# A nanobody against the CBM6 domain of xylanase Z, mutation by mutation

The starting design was a 121-residue nanobody (VHH), modelled with all three of its CDR loops against the CBM6 domain of endo-1,4-beta-xylanase Z from *Acetivibrio thermocellus*.

Target: TRIEAEDYDGINSSSIEIIGVPPEGGRGIGYITSGDYLVYKSIDFGNGATSFKAKVANANTSNIELRLNGPNGTLIGTLSVKSTGDWNTYEEQTCSISKVTGINDLYLVFKGPVNIDWFTFG

Starting binder: EVQLVESGGGLVQPGGSLRLSCAASGFDFEFWAMSWVRQAPGKGLEWVATISPKGRIIDYVDSVKGRFTISRDNAKKSLYLQMNSLRAEDTAVYYCAKTEQGYPGSGVDYRGQGTLVTVSS

Every structure and every effect on binding described here was computed, not measured. Numbering runs sequentially along each chain.

In the binder's CDR1, D28 formed a salt bridge with target R27, F31 paired its backbone with target G20, and W32 lay against target G20 and P22 while hydrogen-bonding to E24. CDR2 gathered around target E17 and Y31. In CDR3, Q101 reached target I19 and G20, and E100 sat near target D86.

Each variant was made from, and compared with, the best design so far, called the baseline.

## Variant 1: G55K+Q101Y+D109H

Given G55K+Q101Y+D109H, the binder was predicted to bind worse. Binder Q101 had rested on target I19 and hydrogen-bonded to the G20 backbone; the bulkier tyrosine lay against target Y31 and W87 instead. Positions 55 and 109 had little contact before or after, while binder W32 lost target P22 and E24. The lost hydrogen bonds may have mattered, but no single mutation could be blamed.

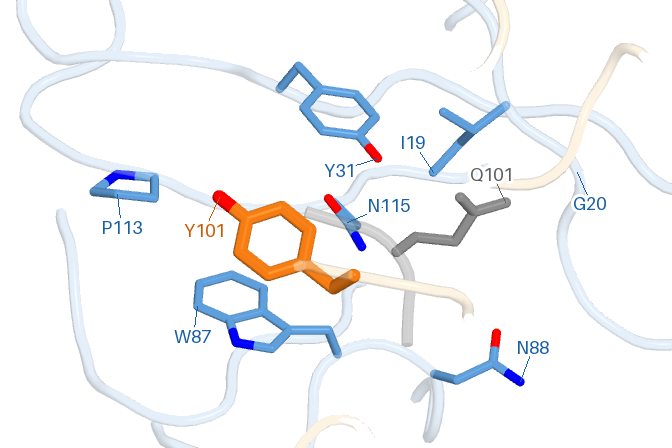
Q101Y near target I19, G20, Y31 and W87, with the old side chain gray, the new one orange and target residues blue. The close-ups each come from a single predicted structure, whose polar contacts are dashed; only those that persist from model to model count as bonds in the text.

## Variant 2: K54N+Y103I

The computed interface for K54N+Y103I rated about equal to the baseline's, so neither mutation was kept. Asparagine added a hydrogen bond to target E17, and isoleucine settled against target W87, which the tyrosine had only grazed. Losses elsewhere, including binder W32's hold on target P22 and E24, may have cancelled these gains.

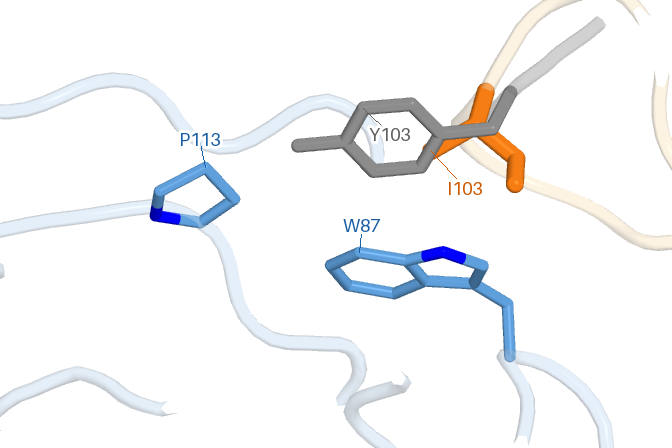
Y103I beside target W87 and P113.

## Variant 3: I57Y

Predicted binding strength was higher with I57Y, which became the baseline. Isoleucine had touched target S15 and Y31, whereas tyrosine touched only Y31, perhaps offering that ring a better, aromatic partner. The benefit could also have been indirect, since binder D109 gained a hydrogen bond to target N88.

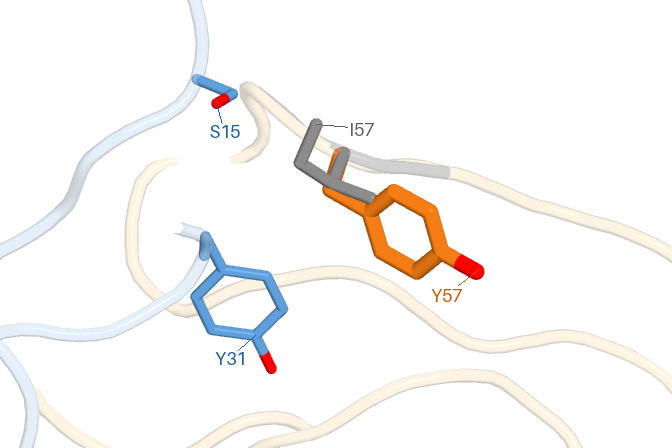
I57Y beside target S15 and Y31.

## Variant 4: K54R

With K54R, the binder was expected to bind just as strongly, and the baseline stood. Like lysine, arginine leaned on target E17 and hydrogen-bonded to it through the backbone. One long, positive side chain apparently served as well as the other.

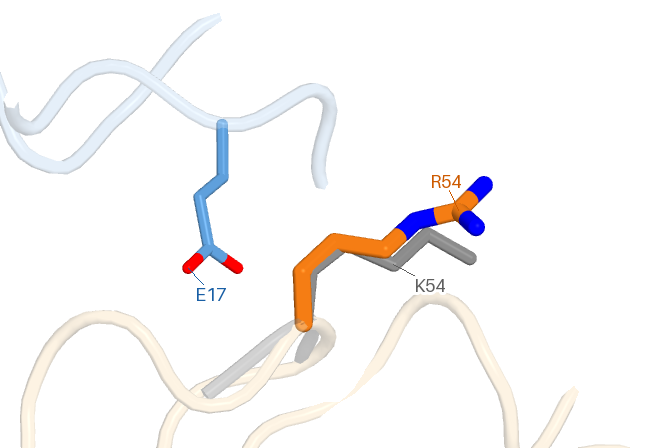
K54R beside target E17.

## Variant 5: K54R+E100Q

Given K54R+E100Q, the binder was predicted to bind slightly better, and both mutations were carried forward. Binder E100 had placed a negative charge beside the equally negative target D86. Neutral glutamine stayed against D86 and N88 and hydrogen-bonded to the backbone of target W87. Because K54R alone had made no difference, the small gain probably came from E100Q, plausibly by easing repulsion.

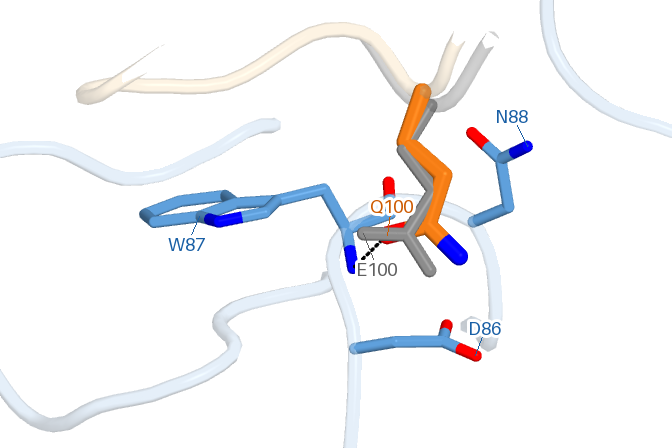
E100Q among target D86, W87 and N88.

## Variant 6: S52T+Y103E+D109Y

The computed interface for S52T+Y103E+D109Y rated far worse than the baseline's. Threonine preserved serine's contacts, but position 103 left target Y31 and P113 for W87, and position 109 lost its hydrogen bond to target N88. Binder W32 also let go of target P22 and E24. A carboxylate likely replaced a ring poorly on this aromatic and proline surface, though its share of the loss was not isolated.

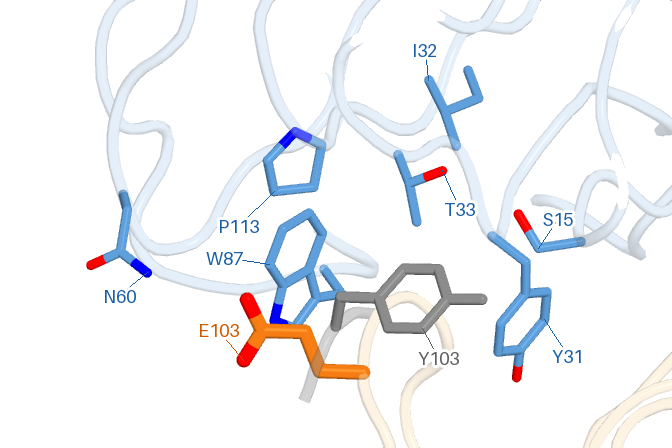
Y103E with nearby target residues, including Y31, W87 and P113.

## Variant 7: R54K+Q101G

Predicted binding strength was lower for R54K+Q101G. Restoring lysine left the contacts with target E17 unchanged. Glycine gave up glutamine's contacts with target I19, G20 and N115, and CDR3 formed hydrogen bonds to target Y31 instead. Since lysine and arginine had seemed interchangeable, the missing side chain at 101 was the likelier cause.

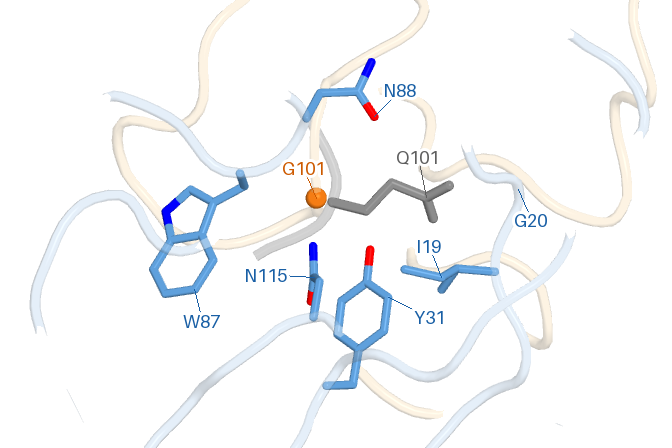
Q101G near target I19, G20, Y31 and N115.

## Variant 8: S52R+R56G

With S52R+R56G, the binder was expected to bind far less strongly. The new R52 gained a salt bridge to target E17 and a hydrogen bond to the S15 backbone. However, glycine lost all of R56's contacts with target S15, I16 and E17, and binder R54 lost its backbone bond to E17. A large residue at 52 may have disturbed the loop more than a salt bridge could repay.

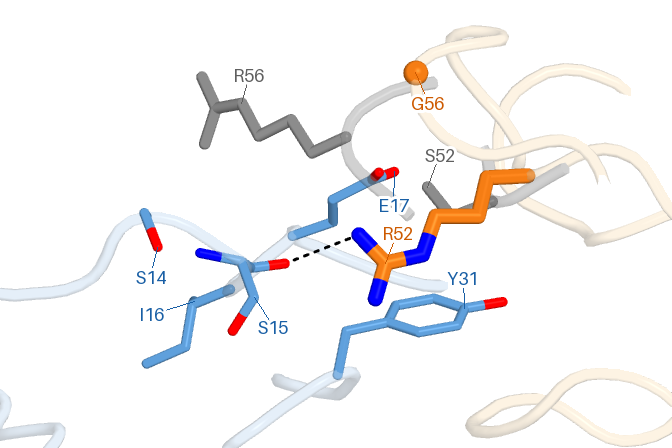
S52R+R56G beside target S14 to E17 and Y31.

## Variant 9: T99L+Y103P

Given T99L+Y103P, the binder was predicted to bind worse. Leucine, at a position previously without steady contact, only brushed target N88. Proline exchanged the tyrosine's partners, target Y31 and P113, for W87. Binder Q100 and Q101 lost their hydrogen bonds to the backbone of target W87 and G20, suggesting that CDR3 had shifted, perhaps because proline restricts backbone shape.

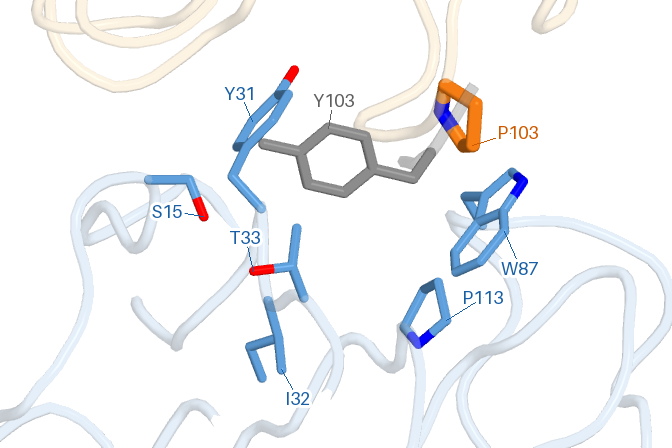
Y103P near target Y31, W87 and P113.

## Variant 10: G55L

The computed interface for G55L rated worse than the baseline's. Glycine's backbone had hydrogen-bonded to target E17, whereas leucine hardly reached that residue. Hydrogen bonds from binder W32 to target E24 and from binder Q101 to target N115 also disappeared. In this sequence context, leucine seemed to alter how the whole binder sat.

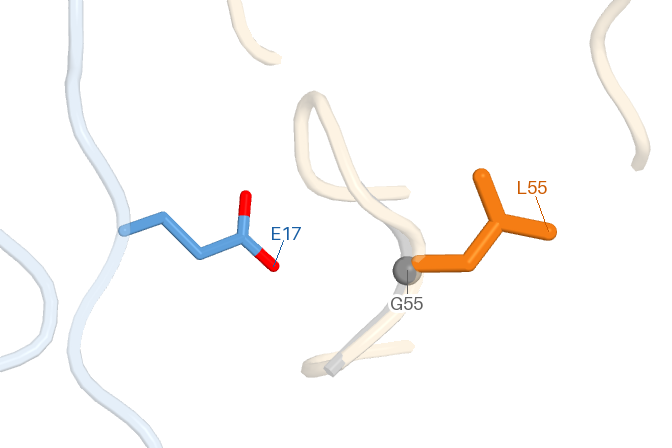
G55L beside target E17.

## Variant 11: F31Y+R56G

Predicted binding strength for F31Y+R56G was level with the baseline, which stayed in place. The binder's new tyrosine retained phenylalanine's contacts and added target I19. Glycine at 56 lost target S15 and I16 but kept the backbone bond to E17. A gain may have balanced a loss, or both may have been minor.

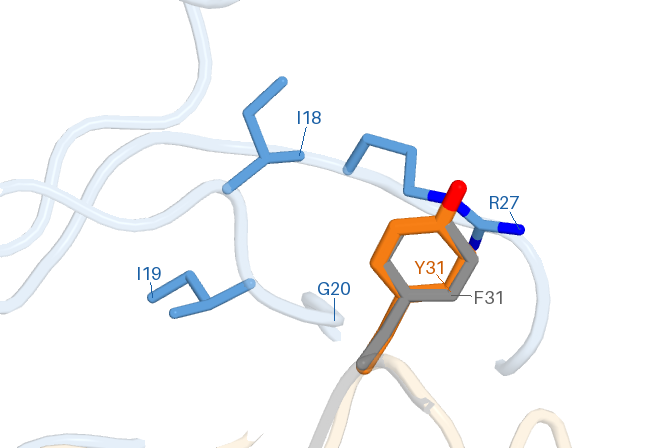
F31Y among target I18, I19, G20 and R27.

## Variant 12: F31Y+G55L+Q101N

With F31Y+G55L+Q101N, the binder was expected to bind far more strongly, and this became the baseline. Binder Y31 again added target I19, leucine this time kept the backbone bond to target E17, and the shorter asparagine preserved glutamine's contacts. Elsewhere, binder W32 gained target V21, binder Q100 settled on target W87, and the backbone of binder G102 bonded to target Y31.

A shorter amide may have let the loops sit closer, but Q101N was never tried alone, and the contacts only partly explained so large a gain. G55L, unfavorable by itself, was at least tolerated in this combination.

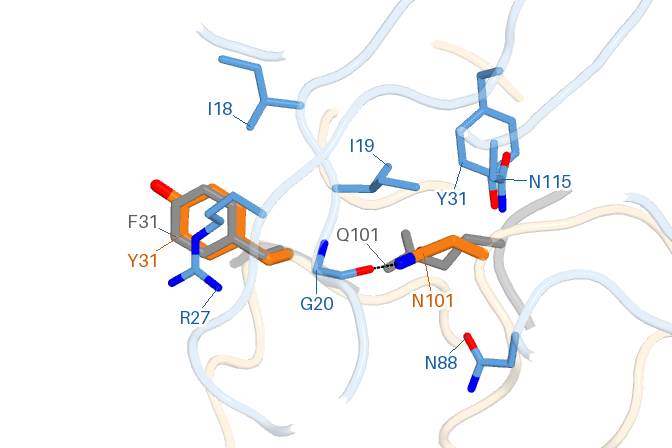
Q101N and F31Y near target I18, I19, G20, R27, Y31 and N115.

## Variant 13: Y31F+T99A+Y103P

Given Y31F+T99A+Y103P, the binder was predicted to bind worse. Phenylalanine kept the same partners, including target I19, and position 99 remained out of steady contact. Proline kept target W87 but lost Y31 and P113, and binder Y57 also came away from target Y31. Thinner aromatic packing was a plausible explanation, although the mutations were not separated.

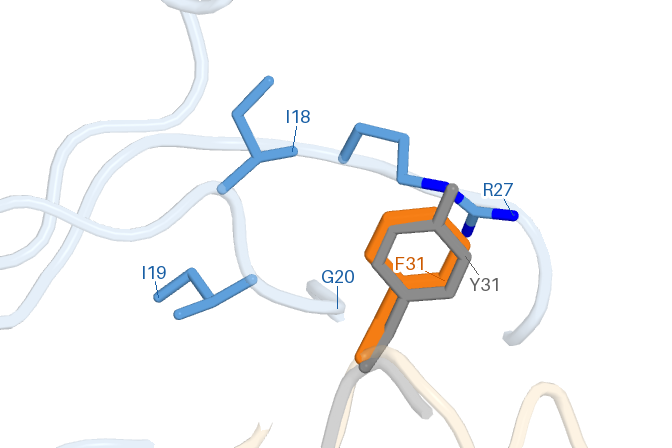
Binder mutation Y31F among target I18, I19, G20 and R27.

## Variant 14: W32G+S106I

The computed interface for W32G+S106I rated worse than the baseline's. Tryptophan had covered target G20, V21, P22 and N88 and hydrogen-bonded to E24; glycine did none of this. Position 106 lost only a glancing contact with target W87, so removing the large indole ring probably mattered more.

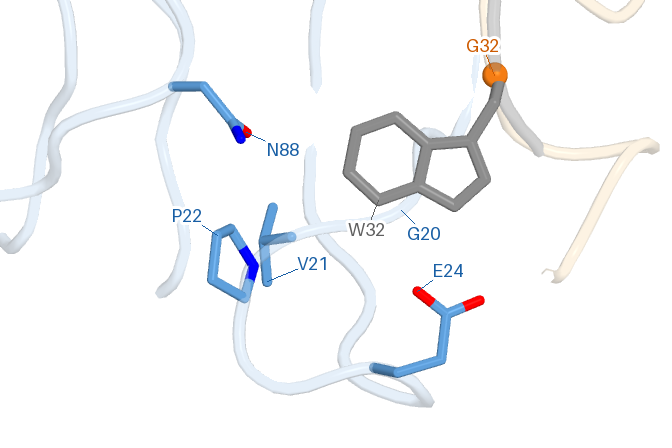
W32G near target G20, V21, P22, E24 and N88.

## The resulting design

The best design overall was variant 12, which carried F31Y+K54R+G55L+I57Y+E100Q+Q101N relative to the start. It was predicted to bind far better than the starting design, and its interface was modelled with confidence.

Final binder: EVQLVESGGGLVQPGGSLRLSCAASGFDFEYWAMSWVRQAPGKGLEWVATISPRLRYIDYVDSVKGRFTISRDNAKKSLYLQMNSLRAEDTAVYYCAKTQNGYPGSGVDYRGQGTLVTVSS

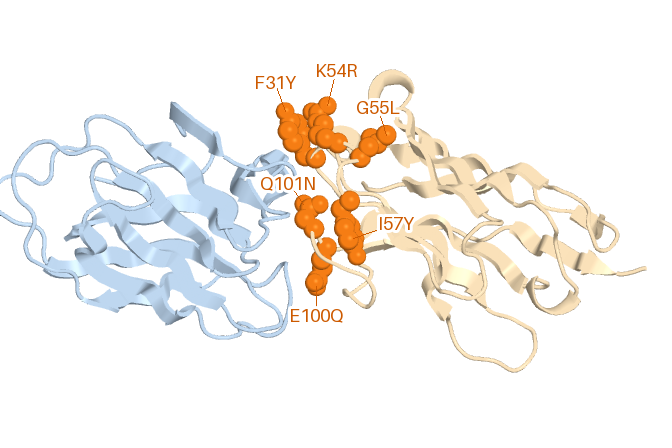
The final complex, with the target pale blue, the binder pale orange and side chains that differ from the start as orange spheres.

## What this target wants from a binder

In CDR1, the predictions favored aromatic residues at 31 and 32, tyrosine and tryptophan in the best design, covering target I18 to P22, while binder D28 paired with target R27.

In CDR2, they favored a small serine at 52, backbone hydrogen bonds from 54 to 56 converging on target E17, and tyrosine at 57 against target Y31. Position 54 accepted lysine or arginine, while leucine at 55 depended on its accompanying mutations.

In CDR3, they favored neutral amides: glutamine at 100 beside target D86, and asparagine or glutamine at 101 reaching the target G20 backbone. Tyrosine at 103 spanned target Y31, W87 and P113, and binder D109 hydrogen-bonded to target N88.

The predictions leaned against a negative charge at 100 or 103, glycine at 32 or 101, tyrosine at 101, arginine at 52 and proline at 103. These warnings came from combined mutations, so each remains an inference.